Side-chain swaps in a nanobody modelled against a DnaA N-terminal domain-containing protein

Target, a DnaA N-terminal domain-containing protein from Bacillaceae: MEQWKQVLHLISERISKPSFETWLKNTTAEIKDDVVIVKTKNEFQADWLEERYKTMMIETIKEVTGHTMEVEITGQTIQKNMEFQSSKELPKSAFDELKGLILAQQKKIQELEDRIARLEQK

Starting nanobody, numbered sequentially like the target: QVQLQESGGGLVQAGGSLRLSCAASGSISVIKFMGWYRQAPGKQREFVAISYRGKALYAGSVKGRFTISRDNAKNTVYLQMNSLEPEDTAVYYCNVFHDDTEYWGQGTQVTVSA

In silico complex, binder last:
């Protein structure tokens, strides 16, 4: 979302550079039904953004778009690309099961996106 | 108003250990977000670790070697640094969020010699 880059730029001027780079710089967002869906790399980041930055996001989105929108913040399970340690970890077999479900859902999403793209070719 | 007092930095040989402390004062409530960043000479300040709601997140470069912990009664966060390497040489900064305000310590120097 191009407006999301502008939102992030404004936030970067309002918080410290280390905090912006740690928590916000790598987020993406999309709009569905007047809700801005902000995507993060992990659930810890999503929980922190929800508590600390959600209000700032809502206000900054209004500044950029002219509209008050709700914000939903979702984290994705980091599978191989980010090293972090939780104070509680899932058992290995449960982790493998969850990974399989996520991959299956992503495949279904890709198939639906392909169908939508074919329909939109008119 | 939150004031941060860091301690525990110093000079250590590679493979050694240090424990950093950061005590937050000037607040009567429990501080939920406490963590550590570091800045090596000529580099940007980078994330090291954070403690939030009983959970910890670590930068990949320190995972398995560093452990963050806290004492909520003292509003104090600790960073246990084991298996130190020369690349860990930096000024380590305590970072706290409280009442919508971000606070930083003055930093404590950690130097790891080969």
């Amino acid at each position: 979302m191009e407006q999301w880059k502008q939102v992030l730029h404004l936030i970067s001027e309002r918080i410290s550079k280390p905090s912006f780079e740690t928590w916000l710089k790598n987020t993406t967002a999309e709009i569905k039904d007047d809700v801005v869906i902000v995507k993060t790399k992990n659930e810890f980041q999503a929980d922190w953004l929800e508590e600390r930055y959600k209000t700032m996001m809502i206000e900054t989105i209004k500044e950029v778009t002219g509209h008050t929108m709700e914000v939903e913040i979702t984290g994705q399970t980091i599978q191989k690309n980010m090293e972090f340690q939780s104070s509680k970890e899932l058992p290995k077999s449960a982790f493998d099961e969850l990974k399989g479900l996520i991959l299956a859902q992503q495949k279904k999403i890709q198939e639906l996106e392909d169908r939508i793209a074919r329909l939109e070719q008119k | 108003q939150v004031q941060l007092q860091e301690s525990g930095g110093g000079l250590v040989q590679a493979g050694g250990s240090l424990r950093l402390s950061c005590a937050a004062s000037g607040s009567i409530s429990v501080i939920k977000f406490m963590g550590w960043y570091r800045q090596a000479p000529g580099k940007q300040r980078e994330f090291v670790a954070i403690s939030y709601r009983g959970k910890a997140l670590y930068a990949g470069s320190v995972k398995g070697r560093f452990t963050i912990s806290r004492d909520n009664a003292k509003n104090t966060v600790y960073l246990q640094m084991n298996s130190l390497e020369p690349e860990d040489t930096a000024v380590y900064y305590c970072n706290v969020f409280h009442d919508d305000t971000e606070y930083w310590g003055q930093g404590t120097q950690v130097t790891v010699s080969a």

All structures and binding outcomes here are computed predictions, with no measured affinities behind them.

Variant 1 puts tyrosine in place of nanobody Phe33, glycine in place of Asn95 and aspartate in place of Glu102. Phe33 rests against target Trp23 and Trp48, Asn95 has no steady contact, and Glu102 hydrogen-bonds to target Ser16 and Ser19. Given these swaps, the model expects diminished binding. No reliable pose emerges, though the shorter aspartate may struggle to reach both serines.

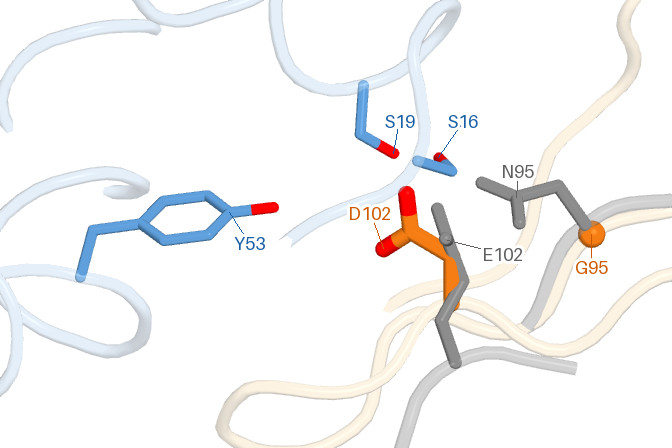
Glu102Asp and Asn95Gly on the earlier pose near target Ser16 and Ser19, with old side chains gray, new ones orange and target residues blue. Each close-up shows one of several predicted models, with close polar atoms joined by dashes; the text follows the consensus of the predictions, so the two can differ.

Variant 2 has phenylalanine in place of Tyr52 and threonine in place of Ala56, both in CDR2. Tyr52 lies against target Phe44, Asp47, Trp48 and Glu51, hydrogen-bonding to the last; Ala56 grazes target Phe44 and Gln85 to Ser87. The variant is predicted to be affinity-enhancing and becomes the running best. In a shifted pose, Phe52 keeps all four neighbors without the hydrogen bond, while Thr56 only brushes target Phe44. The ring seems to matter more than its hydroxyl, although neither swap can be credited alone.

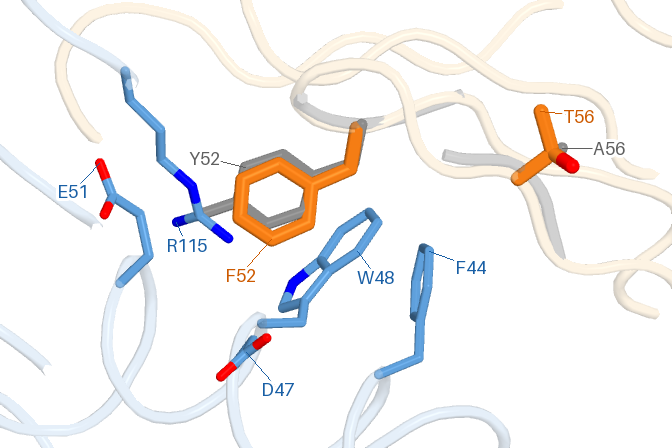
Tyr52Phe and Ala56Thr with target Phe44, Asp47, Trp48 and Glu51.

Variant 3 places leucine at Thr56, which has only that slight contact. In the model, this seems to hurt binding, so threonine stays. Leu56 merely skims target Phe44, Phe84 and Gln85, the pose moves, and nanobody Lys32 loses its salt bridge to target Glu51. The extra bulk may displace the nanobody without finding a pocket.

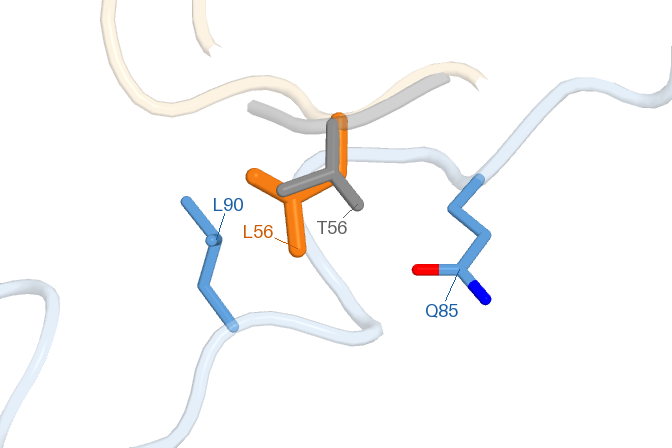
Thr56Leu with target Gln85 and Leu90.

Variant 4 has leucine in place of Phe52, which covers the patch around target Phe44 and Trp48, and tryptophan in place of Asp100, which has a backbone hydrogen bond with target Arg52. The model expects greatly diminished binding. The pose is uncertain; losing a flat ring or replacing an acid beside the arginine could each be costly.

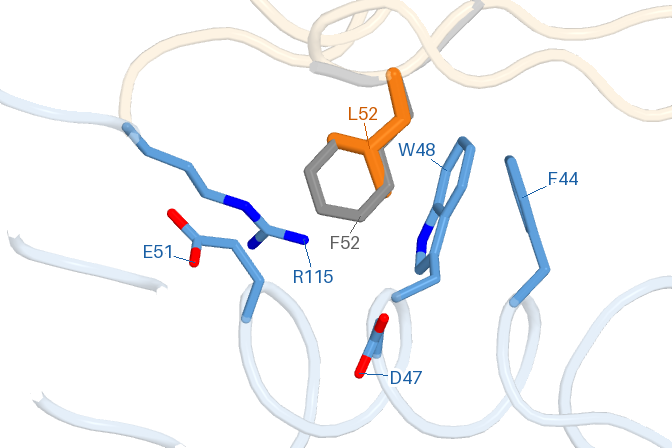
Phe52Leu on the earlier pose with target Phe44, Asp47, Trp48 and Glu51.

Variant 5 combines methionine in place of Lys32, valine in place of Thr56 and glutamine in place of Glu102. The old residues respectively pair with target Glu51, graze Phe44 and bond to Ser16 and Ser19. It is predicted to be strongly affinity-lowering. No dependable pose results, and the removal of two interacting charges is a possible cause.

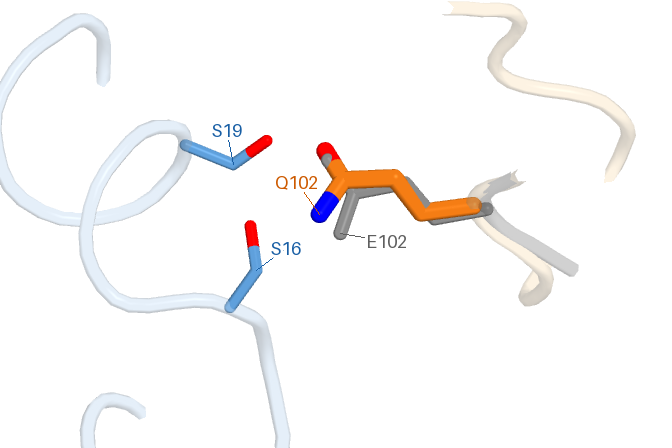
Glu102Gln on the earlier pose with target Ser16 and Ser19.

Variant 6 puts methionine in place of the peripheral Thr56, aspartate in place of Phe97 and asparagine in place of the serine-binding Glu102. Phe97, in CDR3, leans on target Trp48 and Arg52. These swaps seem to hurt modelled binding badly. The complex cannot be placed with confidence, but aspartate would be a poor substitute for a ring against tryptophan.

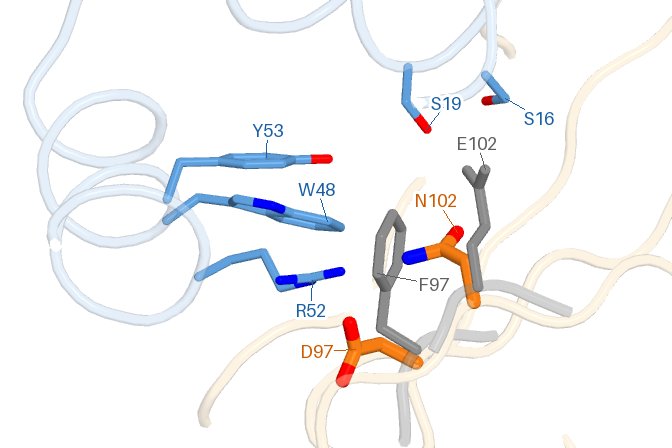
Phe97Asp and Glu102Asn on the earlier pose with target Ser16, Ser19, Trp48 and Arg52.

Variant 7 has only histidine in place of Phe97, the ring against target Trp48 and Arg52. The model expects improved binding, making this the running best. The pose adjusts, and His97 retains both contacts while adding a hydrogen bond to target Arg52. A ring that can also accept a hydrogen bond probably suits this partly aromatic, partly polar site.

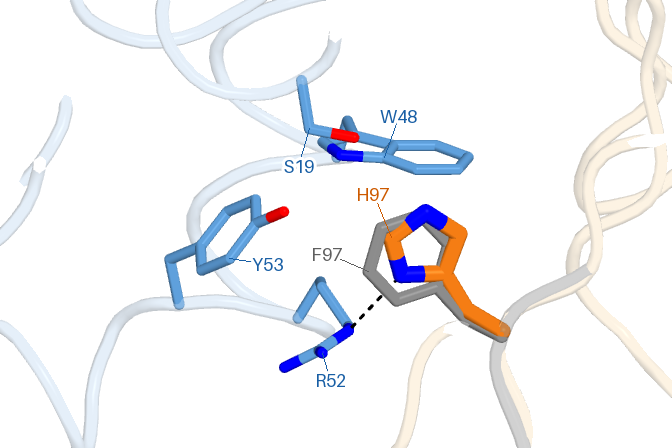
Phe97His with target Trp48 and Arg52.

Variant 8 has phenylalanine in place of Ile50, histidine in place of Tyr58 and asparagine in place of Glu102. Ile50 nestles among target Trp23, Phe44 and Trp48, Tyr58 grazes target Glu83 and Gln85, and Glu102 holds the two serines. The computed effect is strongly affinity-lowering. With no trustworthy pose, crowding at position 50 and lost serine bonds both remain possibilities.

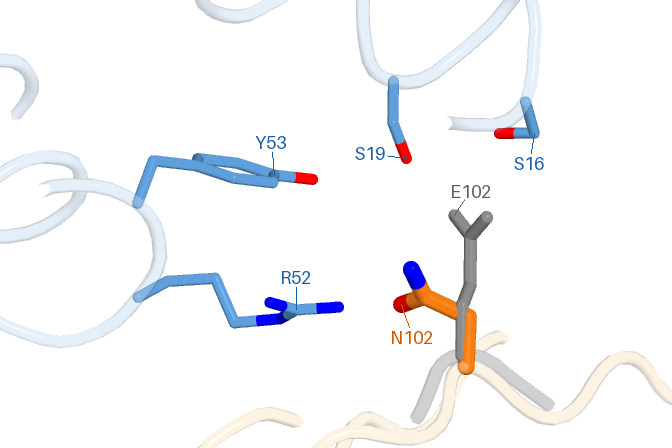
Glu102Asn on the earlier pose with target Ser16 and Ser19.

Variant 9 puts lysine in place of Arg53, tryptophan in place of Thr56 and methionine in place of Asn95. Arg53 lies against target Glu51 in a salt bridge, Thr56 is marginal, and Asn95 has no steady partner. The combination seems to hurt predicted binding severely. Lys53 preserves the bridge, Trp56 just brushes target Phe44, Phe84 and Gln85, and Met95 gains nothing. These contacts leave the size of the loss unexplained.

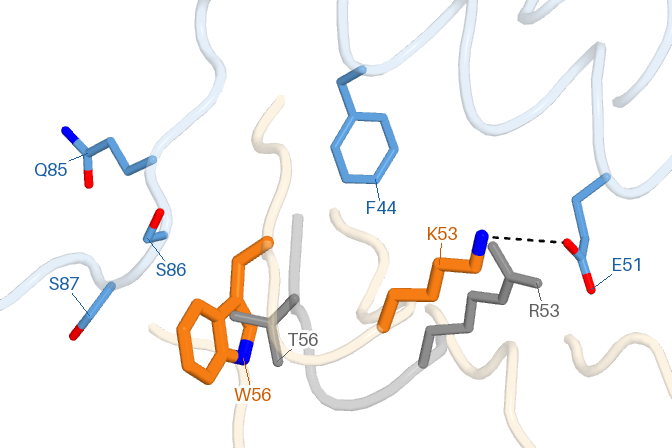
Thr56Trp and Arg53Lys with target Phe44, Glu51 and Gln85 to Ser87.

Variant 10 has leucine in place of Phe33, now against target Trp48 and Glu51, and valine in place of Lys55, which lies on target Phe44 and forms a salt bridge with Asp47. The model expects much weaker binding. Leu33 meets target Trp23 and Trp48, Val55 keeps only Phe44, and in the altered pose nanobody Leu57 leaves target Trp23. The missing salt bridge is a plausible contributor.

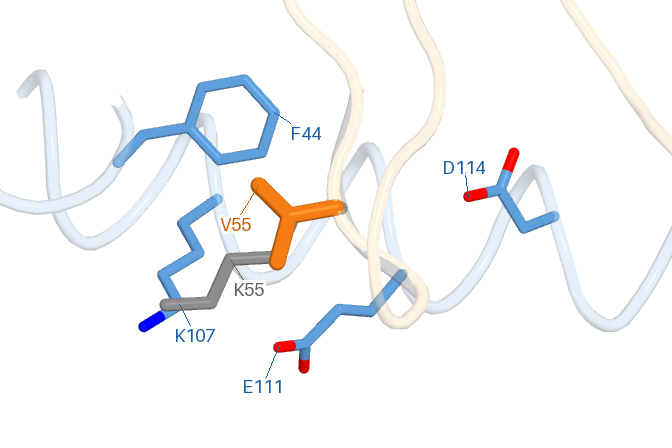
Lys55Val with target Phe44, Lys107, Glu111 and Asp114.

Variant 11 has isoleucine in place of the lightly engaged Tyr58 and serine in place of His97, which contacts target Trp48 and bonds to Arg52. It is predicted to be sharply affinity-lowering. Ile58 has no steady contact, and Ser97 keeps the arginine bond but loses the tryptophan. Nanobody Phe33, Tyr37 and Glu102 gain contacts as the pose shifts, apparently without compensating. A hydrogen bond alone may not suffice at position 97.

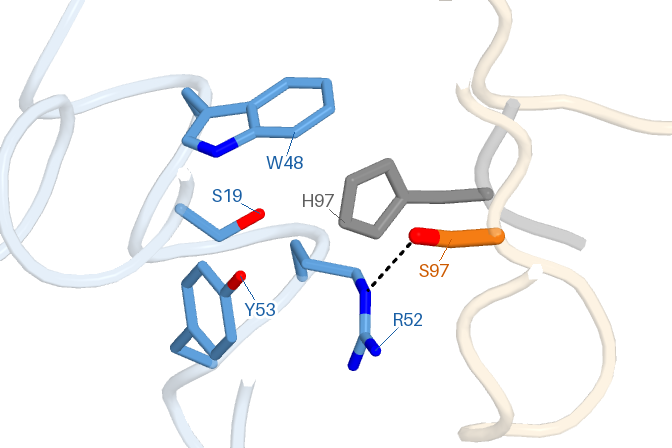
His97Ser with target Trp48 and Arg52.

Variant 12 puts arginine in place of Lys55, the partner of target Phe44 and Asp47. The swap seems to matter little for modelled binding and is not kept. Despite a pose shift, Arg55 reproduces both interactions, suggesting that either long, positive side chain serves.

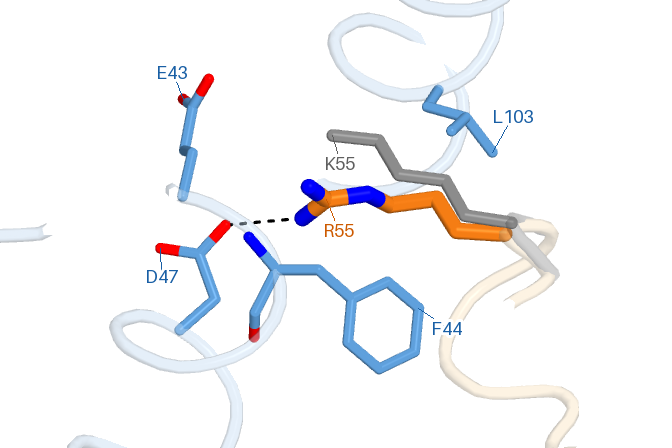
Lys55Arg with target Glu43, Phe44 and Asp47.

Variant 13 has tryptophan in place of Leu57, which touches target Trp23, Phe44 and Phe84, and glutamine in place of Glu102, the partner of the serines. The model expects greatly diminished binding. No convincing pose is found; the large ring may not fit, or the neutral amide may hold the serines less well.

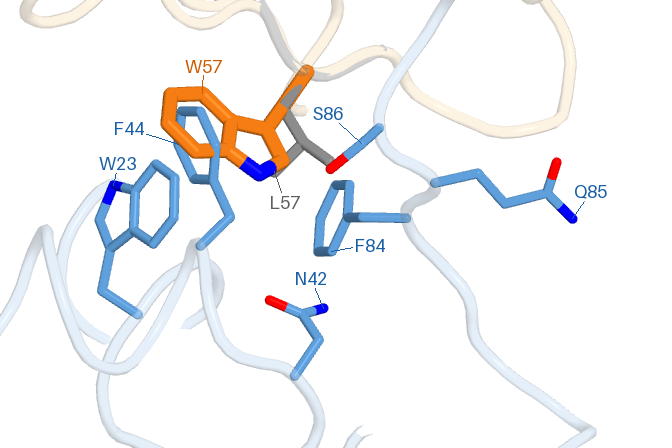
Leu57Trp on the earlier pose with target Trp23, Phe44 and Phe84.

Variant 14 has lysine in place of Tyr58, which skims target Glu83 and Gln85. It is predicted to be roughly affinity-preserving, and the running best stands. The pose moves and Lys58 finds no steady partner. This position seems to contribute little, pointing to Ser97 as the likelier problem in variant 11.

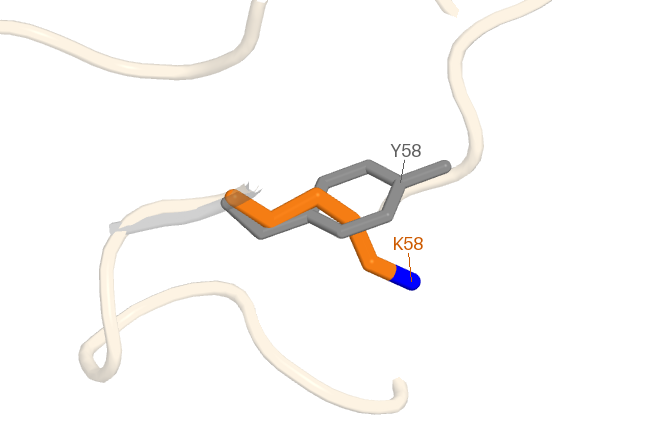
Tyr58Lys, with no target residue near enough to draw.

Variant 15 puts glutamate in place of Leu57, beside target Trp23, Phe44 and Phe84, and glycine in place of Thr101, which grazes target Arg52. The pair seems to make little difference to computed binding and is set aside. Glu57 retains only target Phe44, Gly101 remains marginal, and a pose shift lets nanobody Tyr37 hydrogen-bond to target Trp23. The leucine's wider hydrophobic contact appears replaceable.

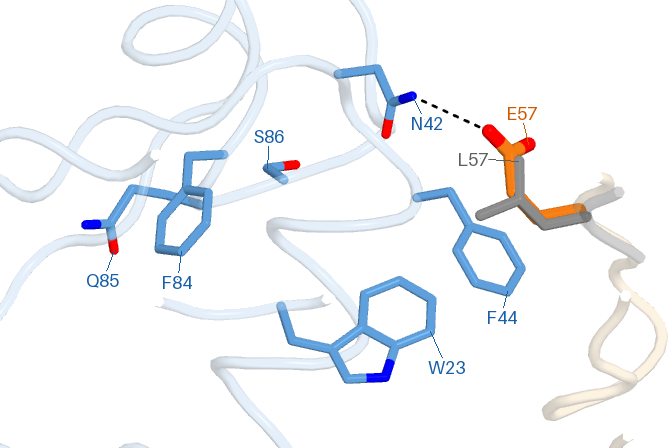
Leu57Glu with target Trp23, Phe44 and Phe84.

Variant 16 has methionine in place of Ile50, arginine in place of Lys55 and aspartate in place of Leu57. All three old residues touch target Phe44, with Ile50 also reaching Trp23 and Trp48, Lys55 pairing with Asp47, and Leu57 meeting Trp23 and Phe84. The model expects improved binding, and all three swaps enter the running best. Met50 keeps its aromatic neighbors, Arg55 adds packing to its salt bridge, and Asp57 touches only target Phe44. The pose shifts, bringing nanobody Phe33 against target Arg52. Flexible methionine may fit the aromatic cluster better, but its effect is not isolated.

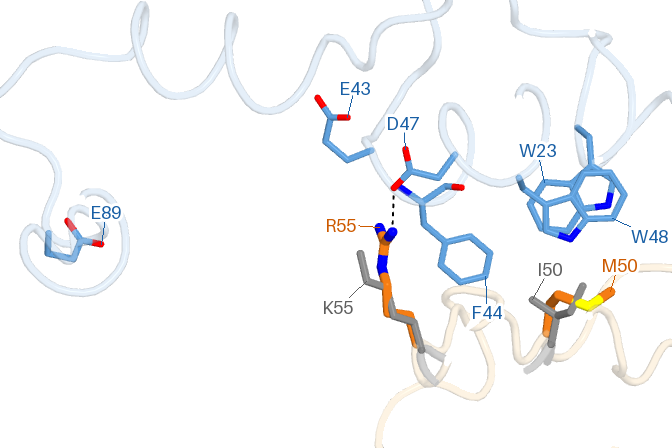
Ile50Met and Lys55Arg with target Trp23, Phe44, Asp47 and Trp48.

Variant 17 has glycine in place of Phe33, the CDR1 residue lying against target Trp48, Glu51 and Arg52. It is predicted to be affinity-enhancing and becomes the running best. Gly33 hardly reaches target Trp48, but nanobody Lys32 now settles against that ring and exchanges its salt bridge with target Glu51 for a hydrogen bond to that residue's backbone. Removing the side chain may give the lysine room or let the loop relax.

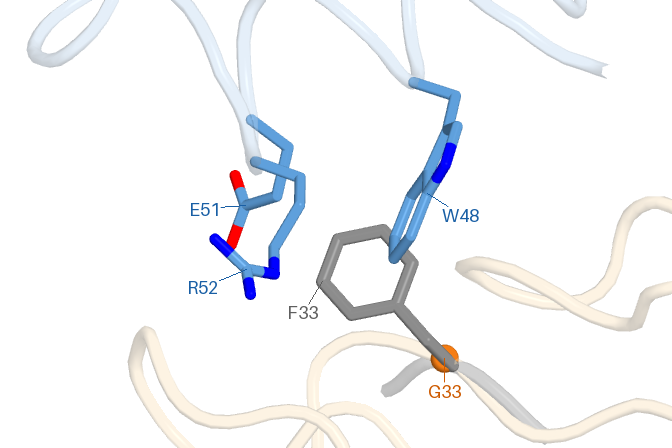
Phe33Gly with target Trp48, Glu51 and Arg52.

Variant 18 puts lysine in place of Arg53, the salt-bridge partner of target Glu51. The swap seems hardly to matter for predicted binding, so arginine stays. Lys53 maintains the bridge, and nanobody Arg55 lies closer against target Asp47. Either positive residue appears adequate, which casts suspicion on the other two swaps in variant 9.

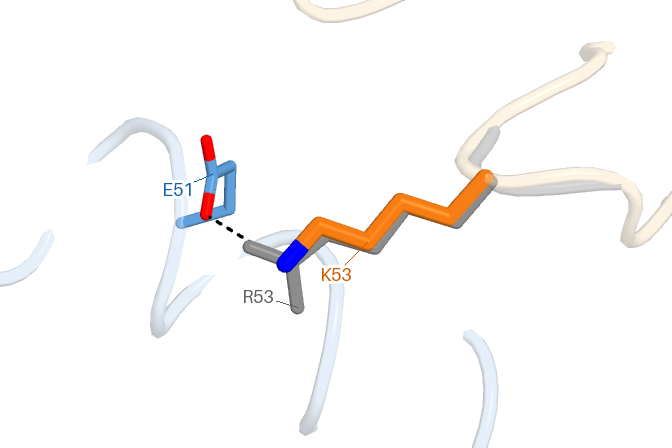
Arg53Lys with target Glu51.

Variant 19 has phenylalanine in place of Arg55, which engages target Phe44 and Asp47, and glutamine in place of Glu102, bonded to target Ser16 and Ser19. The model expects far weaker binding. The pose is unresolved, and either lost charge could be responsible.

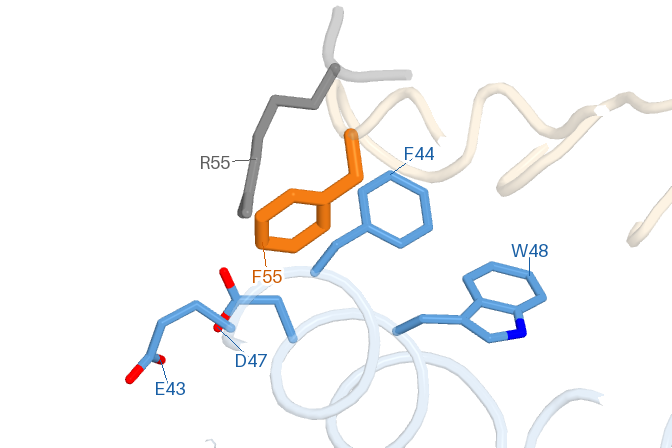
Arg55Phe on the earlier pose with target Glu43, Phe44, Asp47 and Trp48.

The overall best is variant 17, carrying Gly33, Met50, Phe52, Arg55, Thr56, Asp57 and His97. It has a confidently modelled interface and is predicted to bind far better than the start.

Final nanobody: QVQLQESGGGLVQAGGSLRLSCAASGSISVIKGMGWYRQAPGKQREFVAMSFRGRTDYAGSVKGRFTISRDNAKNTVYLQMNSLEPEDTAVYYCNVHHDDTEYWGQGTQVTVSA

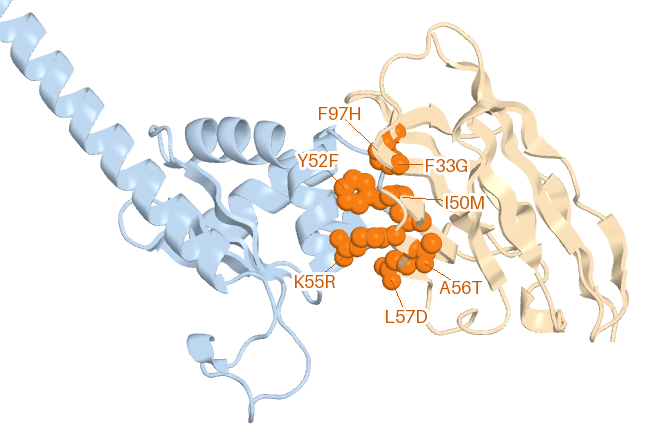
The final complex, with the target pale blue, the nanobody pale orange and side chains that differ from the start as orange spheres.

The predictions favor a binder that covers the target's helical aromatic patch of Trp23, Phe44 and Trp48 and complements the charges around it. In the nanobody, this means flexible, hydrophobic Met50, a ring at 52, and histidine at 97 to touch target Trp48 while bonding to Arg52, which also pairs with nanobody Asp100. Lysine or arginine at 53 and 55 matches target Glu51 and Asp47, while glycine at 33 seems to let Lys32 reach target Trp48. Nanobody framework residues Tyr37, Arg45, Phe47 and Trp104, never varied, cover the region around target Pro18 and Thr22.

The predictions also favor keeping nanobody Glu102 against target Ser16 and Ser19: every variant replacing it lacks a reliable pose, although each carries other swaps too. Position 57 tolerates an acid, and position 58 appears to contribute little. Bulky hydrophobic residues at 56, uncharged ones at 55 and small, ringless ones at 97 are best avoided, though of these only leucine at 56 is modelled on its own.